# Side-chain substitutions in a minibinder against a phage tail protein

The target was a phage tail protein, or possibly one domain of it. Its binding site consisted mainly of a helix and the loops beside it.

Target sequence: MADRILVRQTALLDGLPMMNEIIEFTPPEITYKTADSEGSFVATDDTVGIEKLKWSLKVRGDHKKVSVSLAAFQMKPGQLNVDQKGKTTDGMLFHEAHSLFSKVTRVKKDAFKMGEKPSVTIEGVCTGYKLTDTGVLVHDINVDTGKTVVFGTDLMGEAGIL

Starting minibinder, 88 residues: SPYTDEELEQILVFLVGLILNAFKDGKSKEEVLKIFDDHMRENLAGLKESYAKTLAEYVQRMANTDDKQERKKIYKEFKMYVVDILNQ

A model of the two together, with the target as the first chain:
């Protein structure tokens, strides 16, 4: 069994490299809403869409500088591309490519701890999310058009094995 | 200061985005300056006069240059000056 080891993380904002060190990227989780008719003895579970596609990106840096650098993205949606590259424990290369169309909803100064460089957590809610895993399309979601392509984890492992 | 730290940050960060988007939208020099002046009057009337003057000088320099590379350089300086204000 081969585990994935992340070796490199990079981010682009509207095609321009983020100069900050990327500490952590939490991609959107795809969760379907189920609306329940509370107070009814006949429960009706209506699938009403997808929960908000929330993401976060933790970077090394100064809060004021990061907040100012993201000013335009707090006003209008932009394109965030996060590339995660690494190797499996048996030496196979992988590349998880995330493409998000999103506004930045919060730029949070993380707790400043002794012995650590300062960090900043950037949060957003995207209306478009595409995930490609080593050239295989995994997710392609557009909240505005209703496009919903979800292939699950089996396609993420595809390299002619499955 | 008539602003909390959070209010000042929000208003100045909004200004930074507003100016960039005005240039991206192809606004004229006069339109950019009007956008800036309206924002300062409506939201930053209580800002220290020296800060307001320096911000205005940056926006005028950006509006007055036709060279995109020079404008990008001035915008970078403008952003850093906003950071300096916020660190007071």
């Amino acid at each position: 069994m081969a585990d994935r080891i992340l070796v490199r993380q990079t981010a682009l904002l509207d095609g321009l490299p983020m100069m900050n060190e990327i500490i952590e990227f939490t991609p959107p989780e795809i969760t379907y809403k189920t609306a329940d008719s509370e107070g009814s003895f006949v429960a009706t579970d209506d699938t009403v869409g997808i929960e908000k596609l929330k993401w976060s990106l933790k970077v090394r840096g100064d809060h004021k500088k990061v907040s100012v650098s993201l000013a335009a993205f707090q006003m209008k949606p932009g394109q965030l591309n996060v590339d995660q590259k690494g190797k499996t424990t048996d030496g196979m290369l992988f590349h998880e490519a995330h493409s998000l169309f999103s506004k930045v909803t919060r730029v949070k100064k993380d707790a400043f701890k002794m012995g650590e460089k300062p960090s900043v957590t950037i949060e957003g809610v995207c209306t478009g999310y595409k995930l490609t895993d080593t050239g295989v399309l995994v997710h392609d979601i557009n909240v505005d058009t209703g496009k919903t392509v979800v292939f699950g984890t089996d396609l993420m492992g595809e390299a002619g094995i499955l | 200061s008539p602003y909390t730290d959070e209010e000042l940050e929000q208003i100045l960060v909004f200004l930074v985005g507003l100016i960039l988007n005005a240039f991206k939208d192809g606004k004229s020099k006069e339109e950019v300056l009007k956008i800036f002046d309206d924002h300062m009057r409506e939201n930053l009337a209580g800002l220290k006069e020296s800060y307001a003057k320096t911000l205005a000088e940056y926006v005028q320099r950006m509006a007055n240059t036709d060279d995109k590379q020079e404008r990008k350089k001035i915008y970078k300086e403008f952003k850093m000056y906003v950071v300096d204000i916020l660190n007071q």

All structures and outcomes described here were computational predictions, and binding was never measured.

The starting binder laid helices 1 and 4 against the target helix. Its nonpolar side chains covered target V68, A71 and M75, flanked by polar contacts with target S67 and K76. This design served as the first lead.

## 1. V13L and V16L

In binder helix 1, V13 and V16 both rested on target V68 and A71, and V13 also met S67. Replacing both with leucine was predicted to impair binding severely, and the pair was rejected. No reliable binding pose emerged. Leucine reaches further than valine and branches differently, which may have fitted poorly against the target helix.

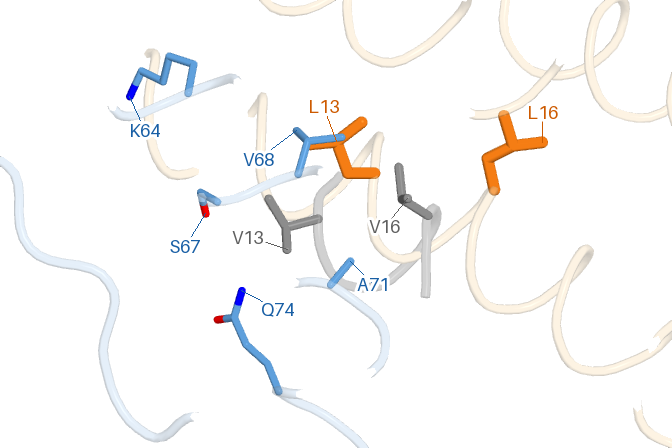
V13L and V16L overlaid on the earlier pose near target S67, V68 and A71, with old side chains gray, new ones orange and target residues blue. In every panel, a dashed line is a polar contact in that particular model; only those that persist from model to model count as bonds in the text.

## 2. E9Q and K79Y

Binder E9, in helix 1, hydrogen-bonded to target S67, while K79, in helix 4, lay against target V68. The prediction placed this variant below the current lead, which was retained. Its placement on the target was uncertain. Each substitution removed a charge, but their effects could not be separated.

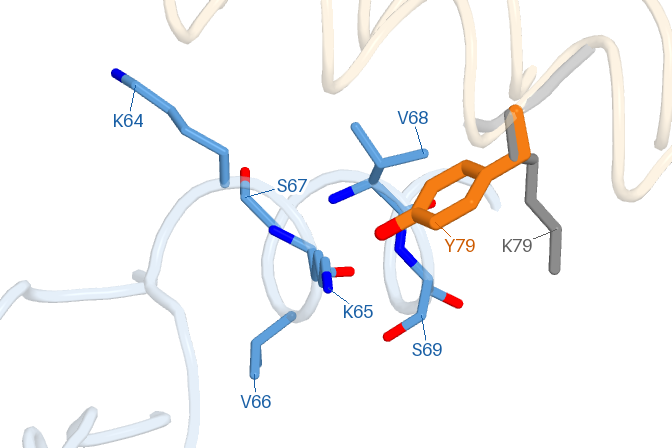
K79Y overlaid on the earlier pose near target K65, V68 and S69.

## 3. V16E and G17I

Binder V16 covered target V68 and A71, and its neighbour G17 only grazed target A71, A72 and M75. The modelled interface was much less stable after these substitutions, and neither was kept. The variant had no dependable pose. Burying a carboxylate on a nonpolar surface is costly, and isoleucine may have needed more room than the glycine position offered.

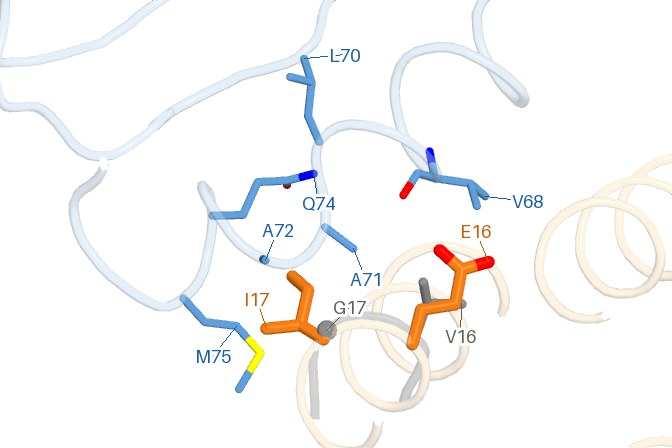
V16E and G17I overlaid on the earlier pose near target V68, A71, A72 and M75.

## 4. G17M and N21Y

This variant changed G17 together with N21, which lay one turn along binder helix 1 against target K76. The predicted complex seemed far more loosely bound, so the starting design remained the lead. Contacts could not be assigned with confidence. A large side chain at position 17 may again have held the helices apart, although tyrosine could have contributed.

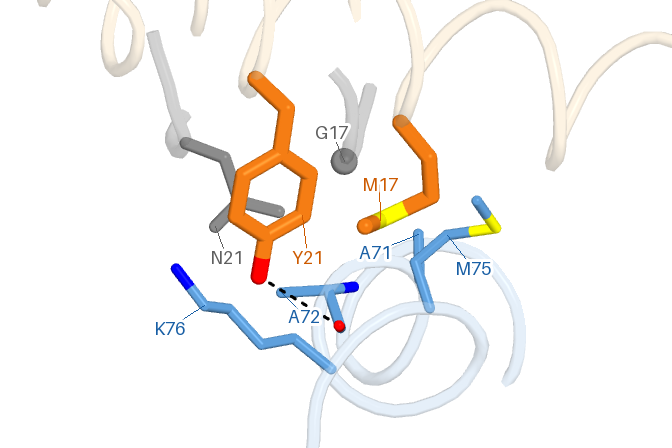
G17M and N21Y with target A71, A72, M75 and K76.

## 5. L20H and K76Y

Binder L20, in helix 1, made only marginal contact with target A72, and the binder's own K76, in helix 4, had no consistent partner. Together, the substitutions were predicted to improve binding greatly, and the variant became the current lead.

H20 lay against target A72 and D14 and hydrogen-bonded to the aspartate, which a leucine side chain cannot do. Y76 placed its ring on the nonpolar target M19. Elsewhere, binder K24 reached target D14, and binder K72 and Y75 met target L16. The gain probably came from extending the interface onto this target loop, though neither substitution was tested alone.

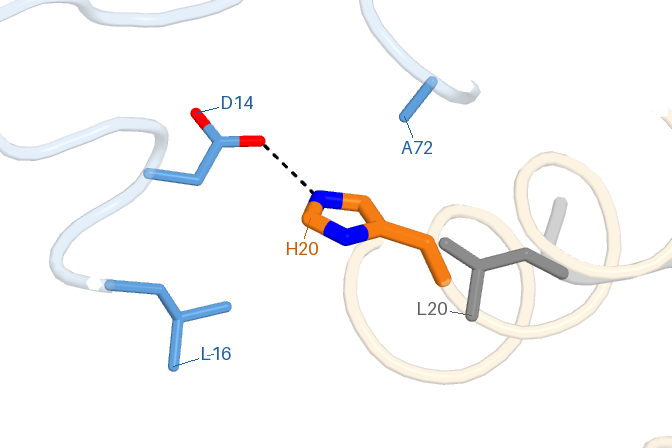
L20H with target D14, L16 and A72.

## 6. V16L and H20W

Binder V16 still sat on target V68 and A71, while H20 spanned target D14 and A72. Modelling put the variant far below the current lead, and it was discarded. No convincing pose was found. Both variants containing V16L had now fared badly, suggesting an unsuitable shape, although the bulky tryptophan may also have crowded the target loop.

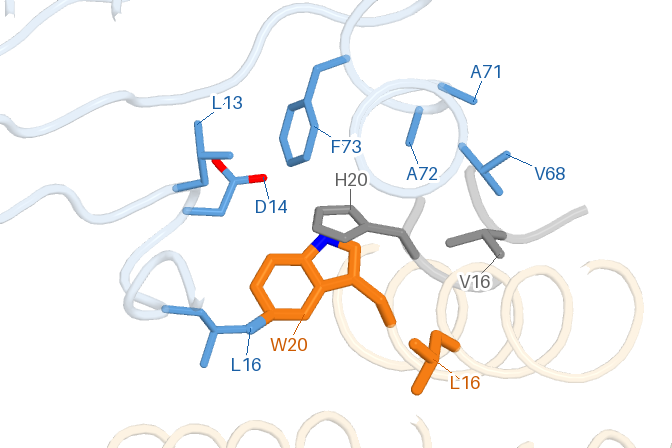
V16L and H20W with target D14, V68, A71 and A72.

## 7. L18F and N87W

In the current lead, L18 of helix 1 lightly touched target M75, and N87 of helix 4 skimmed target D62 and K64. With both made aromatic, the computed interface was much less stable, and the lead stood.

F18 packed against target M75, while W87 hydrogen-bonded to target D62 and contacted K64 and K65. Binder E9 gained a salt bridge to target K64, but H20 and K24 lost contacts with target D14. The binder may have shifted away from that loop, though the contacts alone did not explain so large a decline.

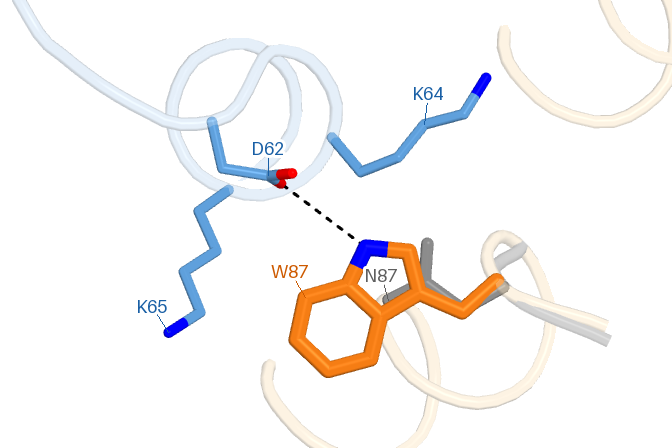
N87W with target D62, K64 and K65, the old binder overlaid on the new pose.

## 8. L86F and N87Q

Near the end of binder helix 4, L86 engaged target K64 through packing and a backbone hydrogen bond, while N87 scarcely reached target D62 and K64. The substituted complex seemed much more loosely bound in the model and was set aside. Its pose was unresolved. A rigid phenyl ring may have fitted less well against the target lysine, but N87Q could also have been responsible.

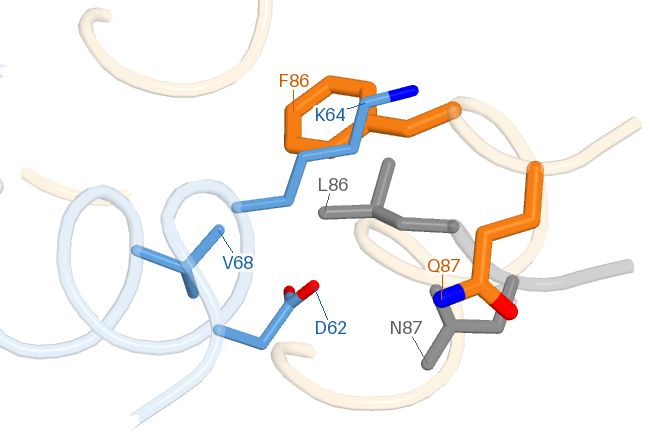
L86F and N87Q with target D62, K64 and V68.

## 9. G17D and D25W

In binder helix 1, G17 faced target A71, A72 and M75, and D25 formed a salt bridge with target K76. The pair was predicted to weaken binding sharply and was not carried forward. No trustworthy pose was obtained. Tryptophan could not preserve the salt bridge, and aspartate probably brought both bulk and charge into a tight, nonpolar space.

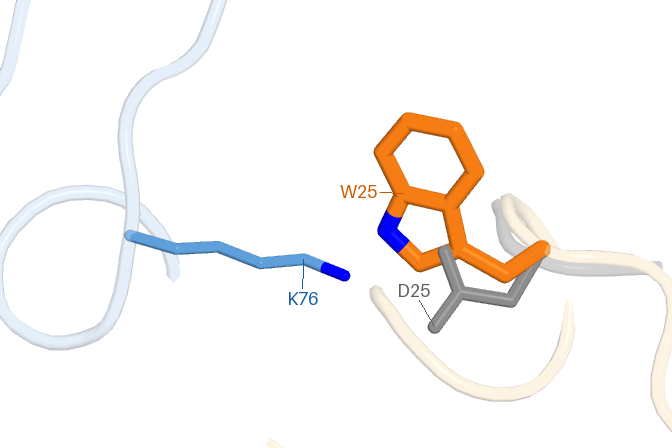
D25W overlaid on the earlier pose near target K76.

## 10. H20F and N21W

Binder H20 hydrogen-bonded to target D14 and touched A72, while N21 leaned on target K76. The prediction placed this variant about level with the current lead, which was kept.

F20 retained target A72 but lost D14. Binder K24 also released D14, and E9 lost its bond to target S67. W21, however, hydrogen-bonded to the backbone of target A72 and spread across A72, F73, M75 and K76. This broader packing plausibly offset the lost polar contacts.

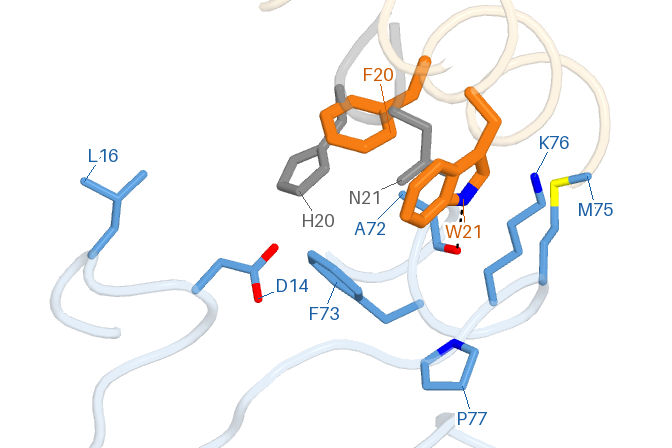
H20F and N21W with target D14, A72, F73, M75 and K76.

## 11. V13A and N21Y

Binder V13 contacted target S67, V68 and A71, and N21 contacted target K76. The interface after substitution was predicted to be far less stable, and the variant was dropped.

A13 hardly reached target S67 and A71, and binder K24 stopped packing against target D14. Y21 gained hydrogen bonds to the backbone of target A72 and K76, and binder E9 gained one to target H63. These additions apparently could not compensate, perhaps because alanine left the centre of the interface underpacked.

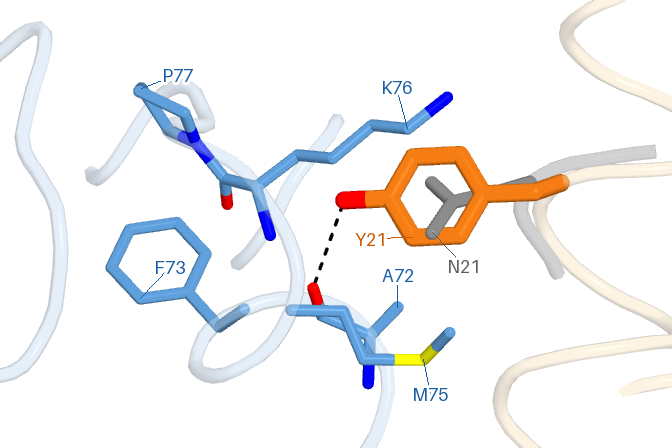
N21Y with target A72, M75 and K76.

## 12. V16I and Y75L

Binder V16 lay on target V68 and A71, and Y75, in helix 4, lay on target L16. With these substitutions the modelled complex seemed more tightly bound, and the variant became the current lead.

Both new residues kept the same partners, while binder N21 gained packing against target A72 and a hydrogen bond to its backbone. Unlike leucine, isoleucine adds a carbon while preserving valine's β-branch, so it may have filled the space more closely. Y75L could equally have contributed.

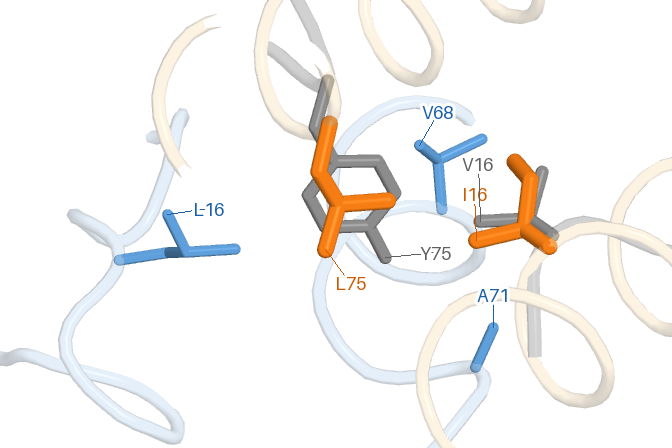
V16I and Y75L with target L16, V68 and A71.

## 13. F14R and K79R

Binder F14, in helix 1, rested on target M75, and K79 lay against target M19 and V68. Arginine at both positions was predicted to make little difference to binding, so the lead was unchanged.

R14 largely lost contact with M75. R79 kept both partners and added a hydrogen bond to the backbone of target P17, while binder V13 gained contact with target V68. Small gains and losses may have cancelled.

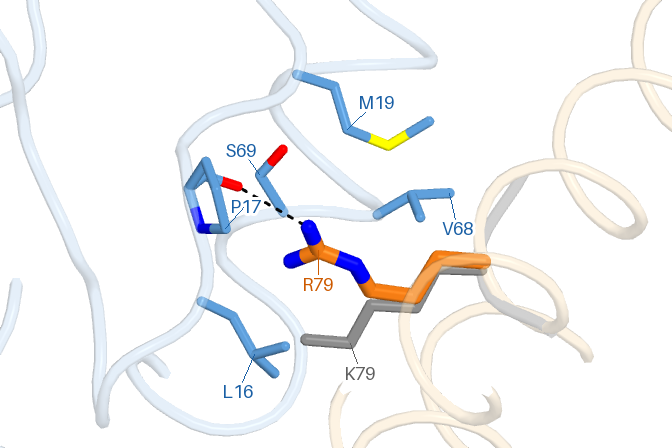
K79R with target P17, M19 and V68.

## 14. Q10N and Y76H

Binder Q10, in helix 1, had no persistent target contact, whereas Y76 covered target P17 and M19. The calculation ranked the variant far below the current lead, and it was rejected.

Neither new residue engaged the target steadily. Binder L75 lost target L16, and E9 and V13 lost target S67. The smaller, more polar histidine probably failed to hold the nonpolar loop surface, although an indirect effect of Q10N could not be excluded.

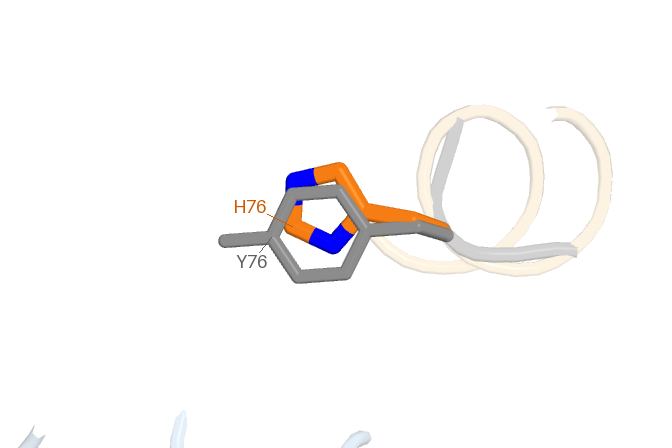
Y76H, with the old binder overlaid on the new pose.

## 15. E9D and D25P

At opposite ends of the binding face of helix 1, E9 hydrogen-bonded to target S67 and D25 paired with target K76. The predicted interface was far less stable after these substitutions, and neither was adopted. The binder could not be placed reliably. Aspartate may have been too short to reach S67, while proline removed a charge and may have distorted the helix.

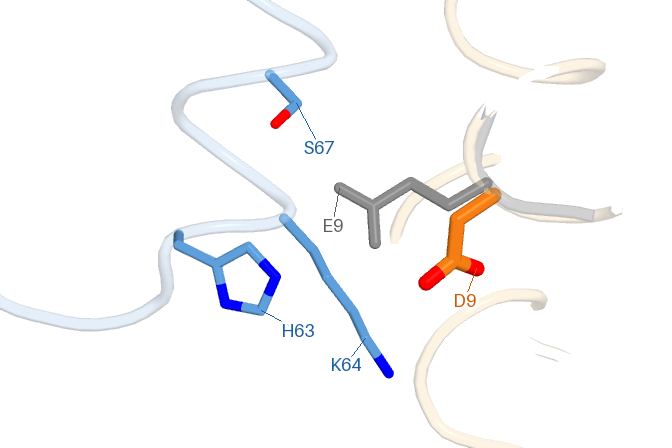
E9D overlaid on the earlier pose near target H63, K64 and S67.

## The final design and the target's preferences

Variant 12 was the best design overall. It carried V16I, L20H, Y75L and K76Y, and its predicted binding was far better than that of the starting design.

Final sequence: SPYTDEELEQILVFLIGLIHNAFKDGKSKEEVLKIFDDHMRENLAGLKESYAKTLAEYVQRMANTDDKQERKKILYEFKMYVVDILNQ

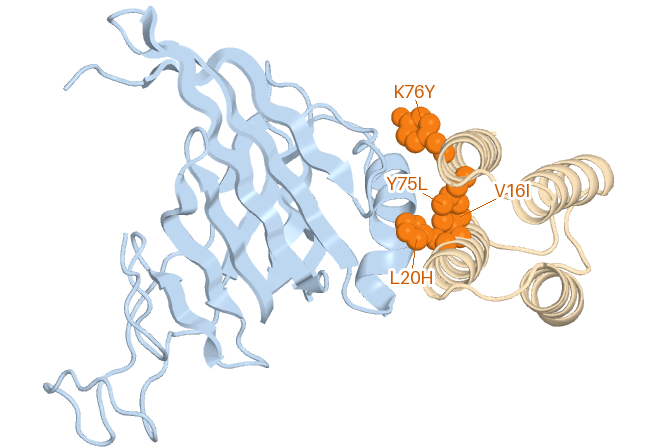
The final complex, with the target pale blue, the binder pale orange and side chains that differ from the start as orange spheres.

Because substitutions came in pairs, preferences at single positions remained inferences. Against the target helix around V68 and A71, the predictions favored β-branched, nonpolar residues at binder positions 13 and 16, beside glycine at 17. They also favored coverage of the neighbouring target loop, with binder Y76 on P17 and M19, L75 on L16, and the hydrogen-bonding H20 and positively charged K24 at D14. At the edges, the best design kept binder E9 at target S67, D25 at target K76 and L86 at target K64.

Arginines at binder positions 14 and 79 were tolerated together, as was F20 with W21. The predictions disfavored variants with alanine or leucine at 13, leucine or glutamate at 16, any tested side chain at 17, or histidine at 76. The same held for those that replaced E9 or D25 or enlarged the end of helix 4 at positions 86 and 87.